Scientist: A phenylalanine stands out on the helical face of this target, a hemerythrin family protein from Holophagaceae, with leucine and glycine for neighbours.

The target sequence is: MGLIEWSAALETGDARIDEQHRTLVKAFNDLEDALARRRGREAASRTLLFLVGYATEHFQMEEKLMDDAGFPDAARHKRFHHDLVVKLSALLTSYTQGSATLNPDVMGFLEGWLVEHILGEDQRLAQFLRAH

The starting binder, a 76-residue minibinder, is: DEEEEEEEEILKELESIIKKLENMAKKKKKNKEEALVDLLKVFGKAFKMARENGIDVDKIVDKMLKVVTKVRKLLQ

Predicted starting complex, target first:
Amino acid sequence: MGLIEWSAALETGDARIDEQHRTLVKAFNDLEDALARRRGREAASRTLLFLVGYATEHFQMEEKLMDDAGFPDAARHKRFHHDLVVKLSALLTSYTQGSATLNPDVMGFLEGWLVEHILGEDQRLAQFLRAH
Amino acid sequence: DEEEEEEEEILKELESIIKKLENMAKKKKKNKEEALVDLLKVFGKAFKMARENGIDVDKIVDKMLKVVTKVRKLLQ
């Protein structure tokens, strides 16, 4: 079971970003739990939809913060967001129609991306926002 | 009364978005990725709106899943 345990190490220090990160981690863990408990494709689809929709809203919030603050790496950060959103949209449509699975490789990708986003790119953004 | 009116406004926005996405898919848009990204951005805004207005996300999730199915088929 690939649950992400929330800890102080995941905090960026920006209250807005950290609150949304907690919600994203919970959404990912809910998806893992739905799969581990074999709650069925419909239940997992609802959880996946929430994760993907909330992640998209979160990215839009970060992009506004980057634009308002003049974050120098905004274009690179937005490219990371866009690339994930493309992958998530394909996964959501394929999974809800029964043509794809959420196997361990897919779940490992989602976990890795989420953790790297929190510990890498969003740490850099939060640090910039505090200094400016 | 206010809660029911706010919920009705959100549902109207979702229906309008569904119609726009269906029209885009019918035009056989060349940029399938752009259409899918737009779909997720709309879903993100809908979740934000529901949360800010105290509306149960489950009330809109079924409609969103139906939209996903329609858009997927039309963009094939």
């Amino acid at each position: 079971m690939g649950l992400i345990e929330w800890s102080a190490a995941l905090e960026t220090g920006d209250a807005r970003i950290d609150e949304q990160h907690r919600t994203l981690v919970k959404a990912f863990n809910d998806l893992e739990d739905a799969l581990a408990r074999r709650r069925g494709r419909e239940a997992a689809s609802r959880t996946l939809l929430f994760l993907v929709g909330y992640a998209t809203e979160h990215f839009q919030m970060e992009e506004k913060l980057m634009d308002d603050a003049g974050f120098p790496d905004a274009a690179r950060h937005k490219r990371f967001h866009h690339d994930l959103v493309v992958k998530l949209s394909a996964l959501l449509t394929s999974y809800t129609q029964g043509s794809a699975t959420l196997n361990p490789d897919v779940m490992g990708f989602l976990e890795g991306w989420l953790v790297e986003h929190i510990l890498g790119e969003d740490q850099r953004l939060a640090q910039f926002l505090r200094a400016h | 009364d206010e809660e029911e009116e706010e919920e009705e406004e959100i549902l109207k926005e979702l229906e309008s978005i569904i119609k726009k996405l269906e029209n885009m898919a019918k035009k056989k848009k060349k940029n399938k990725e752009e259409a899918l990204v737009d779909l997720l951005k709309v879903f993100g805004k809908a979740f934000k709106m529901a949360r800010e207005n105290g509306i149960d996300v489950d009330k809109i999730v079924d409609k969103m899943l139906k939209v996903v199915t329609k858009v997927r088929k039309l963009l094939q």

What kind of evidence do we have?

Colleague: The structures and outcomes are all computed, with no measured affinity behind them. The binder's second and third helices lie against the target, near that phenylalanine, F50. Each trial makes substitutions in the parent, the best binder so far, and is compared with it.

Scientist: Should L40A, in the second helix, be avoided?

Colleague: No, it greatly boosts predicted binding and becomes the parent. Leucine touches target V52, T56, V85, L88 and S89, while alanine keeps only T56. However, binder L36 gains a backbone hydrogen bond to target S89 and packing on A90, and binder F43 reaches target L92. The smaller side chain probably lets the helix settle more favorably.

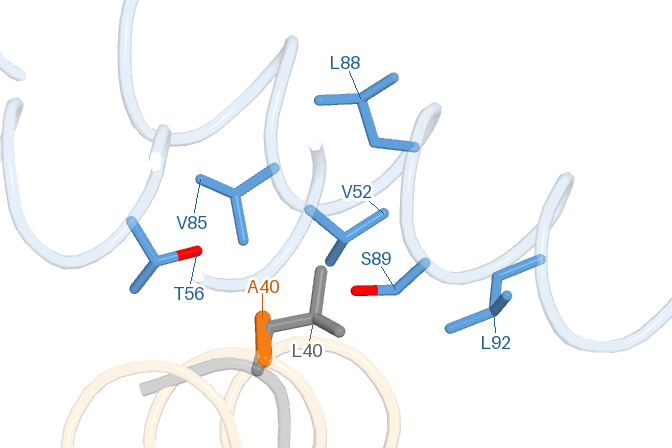
L40A near target V52, T56, V85 and S89, with the old side chain gray, the new one orange and target residues blue. Throughout, dashed lines are the polar contacts of just the one model drawn; the discussion ignores those that don't recur across predictions.

Scientist: True or false: L36A would boost affinity.

Colleague: False; predicted affinity goes down. The backbone hydrogen bond to target S89 survives, but the packing on S89 and A90 disappears. Alanine seems too short to cover them.

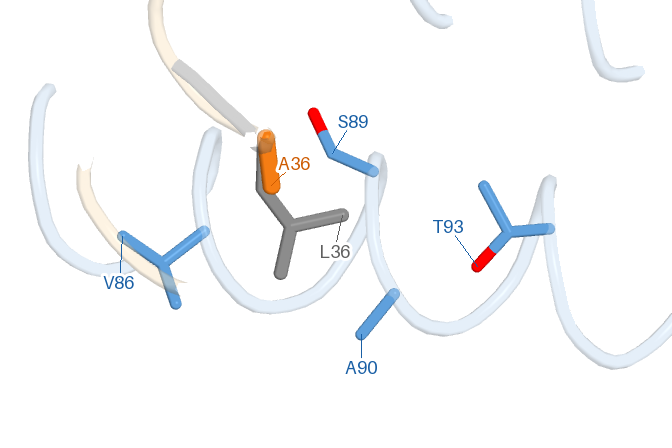
L36A beside target V86, S89, A90 and T93.

Scientist: How would you rate L39F together with R51F?

Colleague: Very harmful, most likely, and no reliable bound arrangement emerges. In the parent, L39 grazes target T93 and R51 forms a salt bridge with target E57. Added bulk or lost charge could be responsible, but the pair doesn't tell us which.

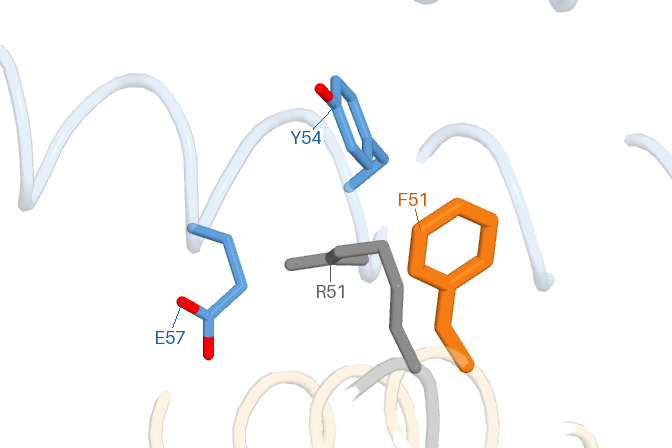
R51F beside target Y54 and E57.

Scientist: Does F47V improve or worsen binding?

Colleague: Neither; it looks neutral in the prediction. Phenylalanine spans target L49, F50 and G53, whereas valine touches only F50. Binder R51 trades its salt bridge for packing on target Y54, and binder K45 gains a backbone hydrogen bond to target E57, so rearrangement may compensate. The parent keeps F47.

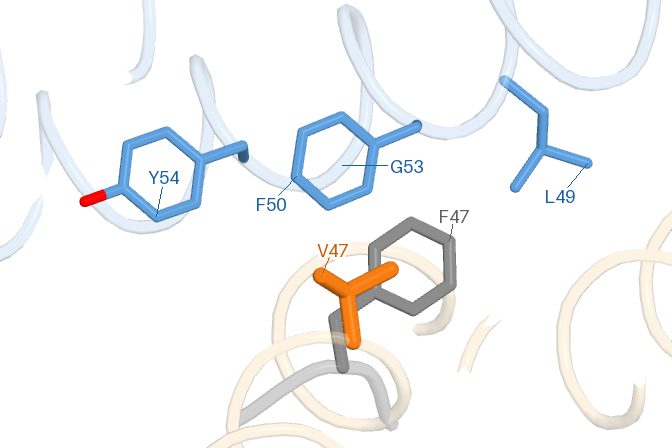
F47V facing target L49, F50, G53 and Y54.

Scientist: Should L36N be avoided?

Colleague: Yes, predicted binding drops. Asparagine still touches target S89, but loses A90 and the backbone hydrogen bond. Taken with alanine, that suggests the position needs a sizeable nonpolar side chain.

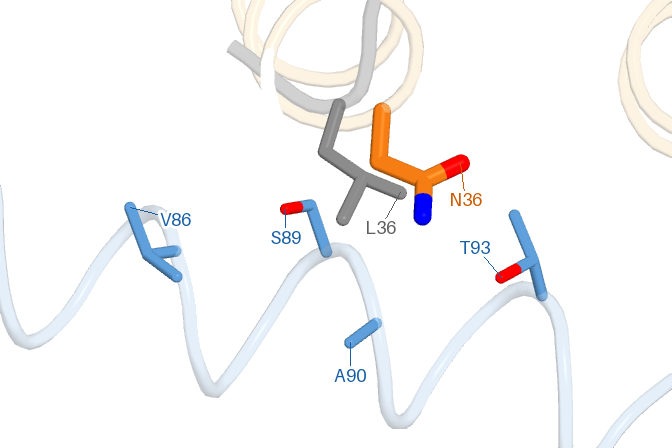
L36N beside target V86, S89, A90 and T93.

Scientist: True or false: D62L, in the third helix, would raise affinity.

Colleague: False; computed affinity falls. Aspartate makes a salt bridge with target R46, although it also sits near the like charge of target E42. Leucine merely brushes E42. Losing the attraction apparently outweighs relieving the repulsion.

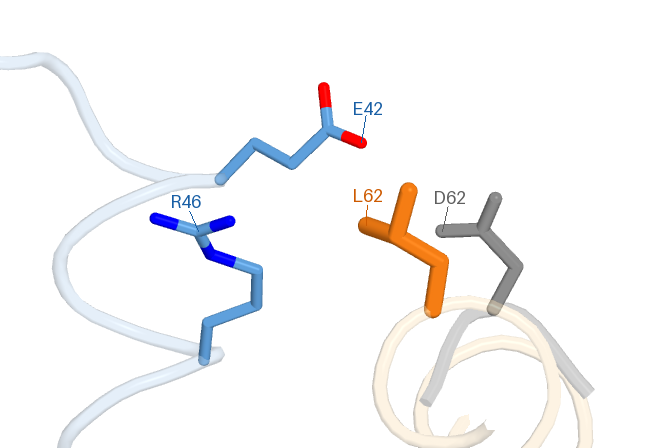
D62L near target E42 and R46.

Scientist: Rate A40Q as a change to binding.

Colleague: Severely harmful, by the prediction. Alanine rests on target T56, but with glutamine the complex cannot be modelled with confidence. A longer, polar side chain plausibly fits badly in this tight, largely nonpolar spot.

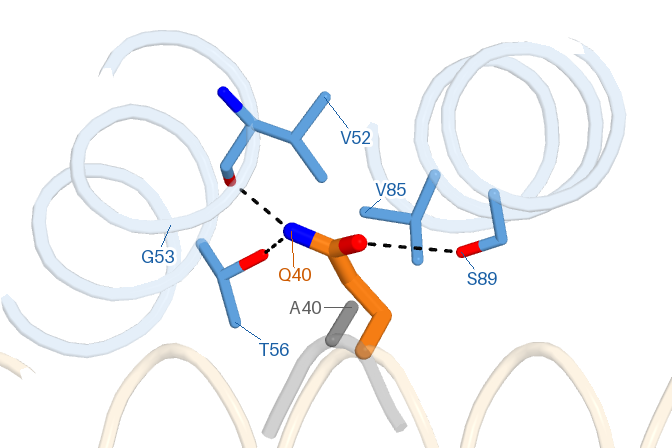
A40Q among target V52, G53, T56, V85 and S89.

Scientist: Can you tell me whether A40I improves or worsens binding?

Colleague: It worsens predicted binding sharply. Again, alanine's contact with target T56 gives way to no dependable pose. Isoleucine is nonpolar, so size looks like the shared problem, perhaps aggravated by branching next to the backbone.

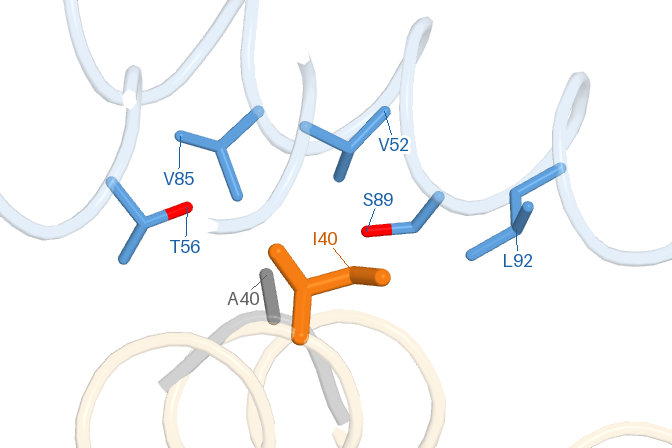
A40I among target V52, T56, V85, S89 and L92.

Scientist: Should A40M be avoided?

Colleague: Yes, modelled binding drops, though less steeply. Methionine exchanges target T56 for V52, V85, S89 and L92, while binder L36 loses its hydrogen bond and its packing on target S89 and A90. Like the original leucine, it seems to win contacts for itself at the expense of L36.

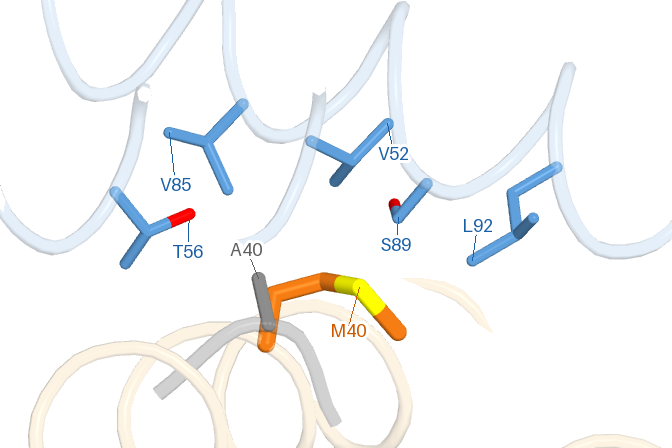
A40M among target V52, T56, V85, S89 and L92.

Scientist: True or false: M64I would strengthen binding.

Colleague: False; it is predicted to weaken it. Both side chains rest on target L49. Binder V61 gains contact with that leucine, and binder V68 loses target L92. The branched isoleucine may shift the third helix, but the contacts don't clearly explain the decline.

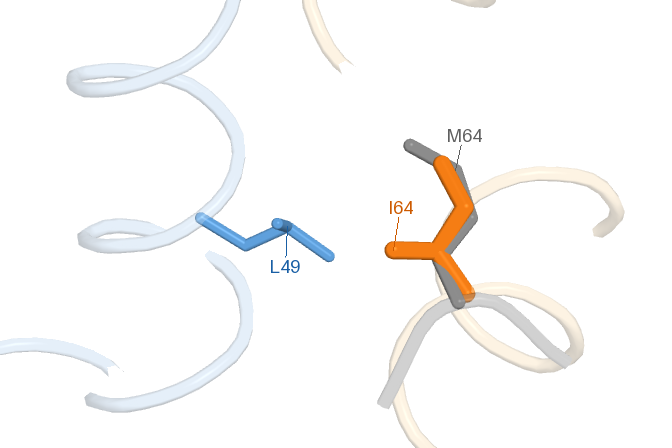
M64I against target L49.

Scientist: What is your rating of D62V?

Colleague: Very harmful, most likely. The salt bridge to target R46 goes, and valine makes no lasting contact in its place. Both nonpolar replacements thus fare badly at this charged edge. Valine's weaker preference for helices might explain why it costs more than leucine.

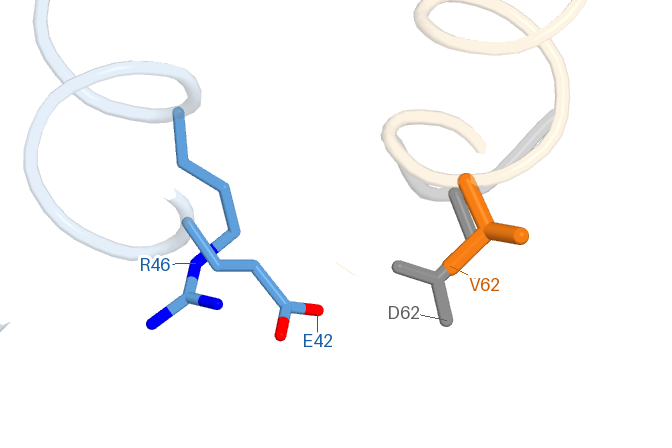
D62V near target E42 and R46.

Scientist: Is binding better or worse with K73R?

Colleague: Neither; it is predicted to be about the same. This position near the binder's end has no consistent target contact with either side chain, and the positive charge is conserved. The parent keeps lysine.

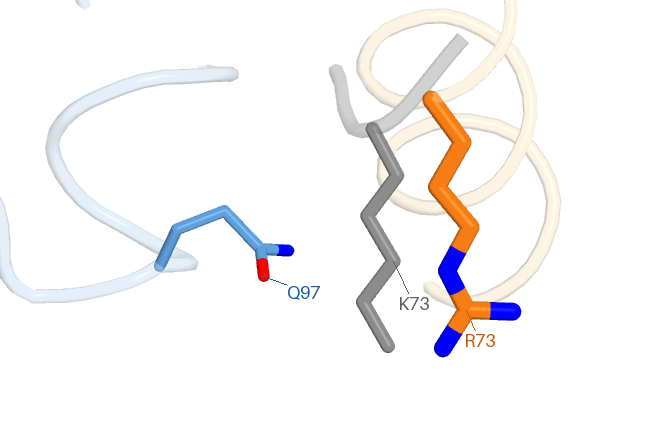
K73R with target Q97 nearby.

Scientist: Should V61A be avoided?

Colleague: Not necessarily; it comes out neutral in the prediction. Alanine lies against target R46 just as valine does, so the extra bulk appears dispensable. With nothing gained, V61 stays.

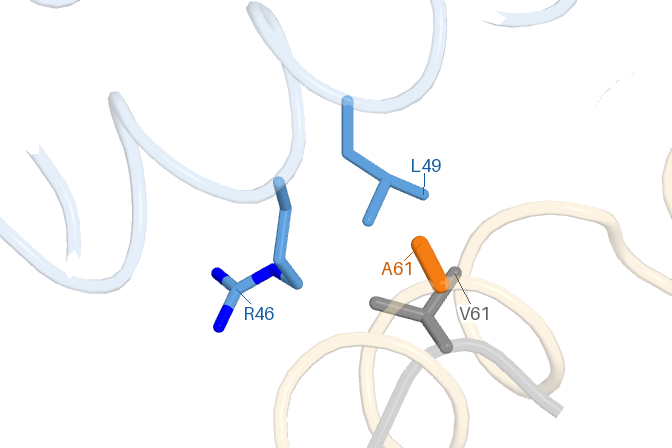
V61A beside target R46 and L49.

Scientist: True or false: V68T would boost affinity.

Colleague: False; expected affinity stays level. Threonine keeps valine's contacts with target L92 and T93 and drops T96. The two have similar shapes, and this partly polar patch seems to tolerate a hydroxyl. V68 remains in the parent.

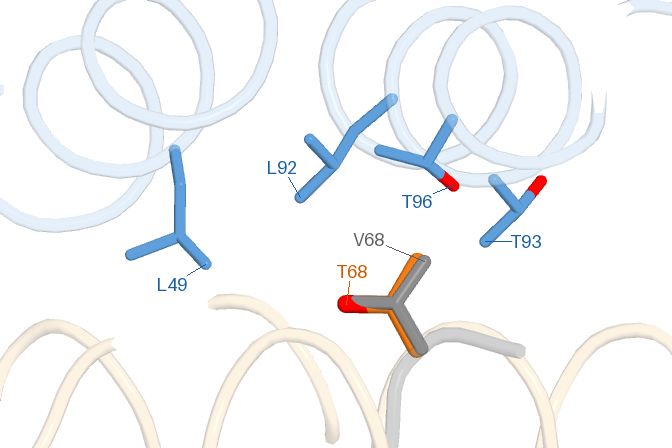
V68T near target L49, L92, T93 and T96.

Scientist: Rate E33V, in the second helix.

Colleague: Harmful, most likely. Glutamate hydrogen-bonds to target H82 and leans on V86. Valine preserves the packing but has no group to accept that bond, which probably accounts for the loss.

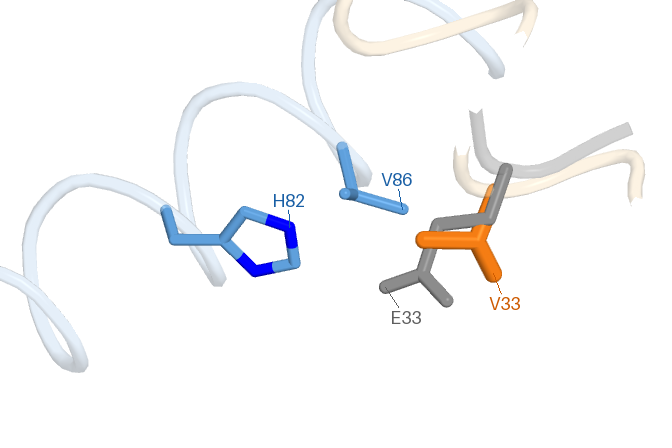
E33V beside target H82 and V86.

Scientist: Does L39M with V57P improve or worsen binding?

Colleague: It improves predicted binding, and both enter the parent. Where leucine only grazes target T93, the flexible methionine packs on S89 and T93. Binder position 57, at the start of the third helix, has no stable target contact as valine or proline. The new packing is a plausible cause, but proline could help shape the helix start, so neither gets sole credit.

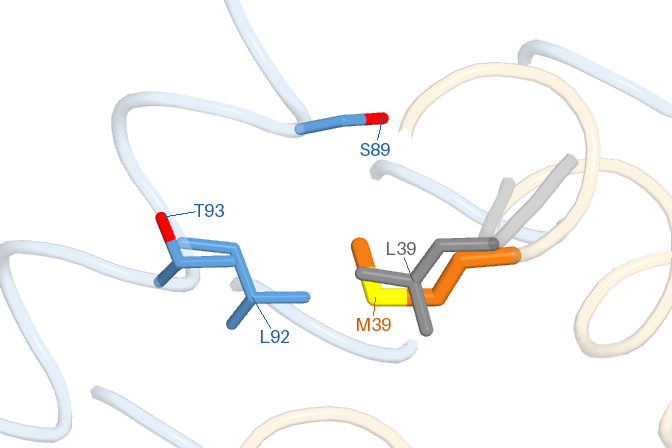
L39M beside target S89, L92 and T93.

Scientist: Should E6H with M64L be avoided?

Colleague: Not necessarily; the pair is predicted to be neutral. Position 6, in the first helix, stays out of contact, and leucine at 64 covers target L49 as methionine does. Leucine may suit this spot better than isoleucine, though its effect isn't isolated. Neither substitution is kept.

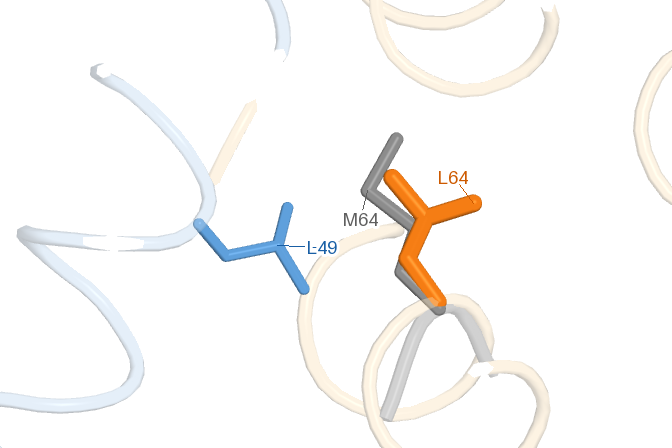
M64L against target L49.

Scientist: True or false: L65Y would increase affinity.

Colleague: True, predicted affinity goes up, and it joins the parent. Leucine touches only target L49. Tyrosine covers S45, L49 and T96 and hydrogen-bonds to the backbone of target R46. That reach seems to outweigh several losses: binder D62's salt bridge, binder F47's contact with target G53, and binder V68's with target T96.

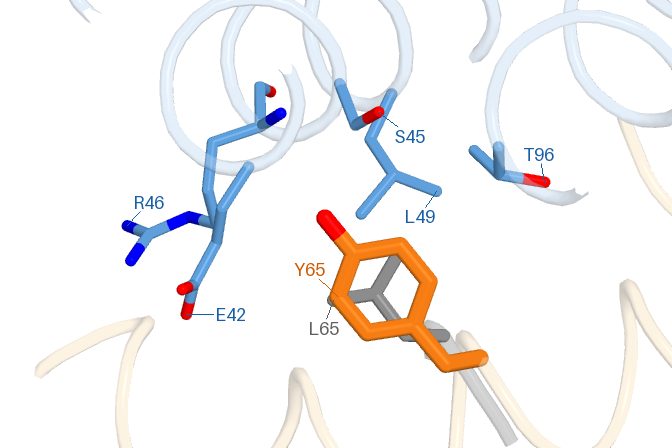
L65Y among target E42, S45, R46, L49 and T96.

Scientist: Which design is best overall?

Colleague: The one combining L39M, L40A, V57P and L65Y, which is predicted to bind far better than the start, with a confidently modelled interface.

Its sequence is: DEEEEEEEEILKELESIIKKLENMAKKKKKNKEEALVDMAKVFGKAFKMARENGIDPDKIVDKMYKVVTKVRKLLQ

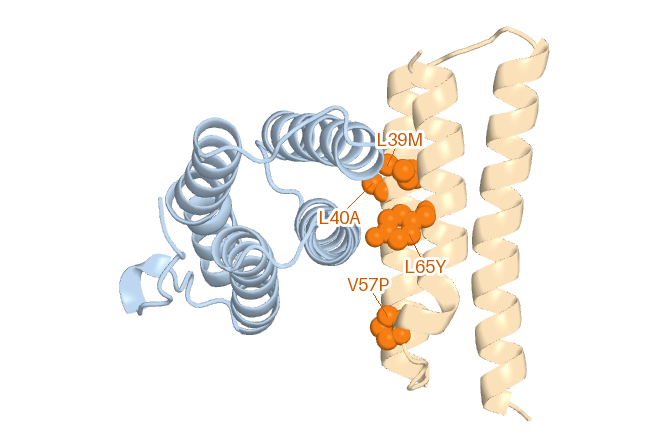
The final complex, with the target pale blue, the binder pale orange and side chains that differ from the start as orange spheres.

Scientist: So what does this target want from a binder?

Colleague: The predictions favor a small residue at binder position 40, against target T56, with nonpolar packing nearby: leucine at 36 on target S89 and A90, and methionine at 39 on S89 and T93, the latter tested only alongside P57. Binder F43, F47 and M64 cover the patch formed by target L49, F50 and L92. Tyrosine at 65 adds both packing and a hydrogen bond.

Around the edge, they favor polar partners. Binder E33 pairs with target H82, binder R51 with target E57, and binder R72 with target Q97. Target R46 pairs with binder D58 in the final model, and with D62 earlier.

They argue against bulk at 40, alanine or asparagine at 36, valine at 33, nonpolar replacements at 62, isoleucine at 64, and phenylalanines at 39 and 51 together. Positions 47, 61, 68 and 73 tolerate the substitutions tried. Above all, they favor side chains that let their neighbours fit, even if they touch less of the target themselves.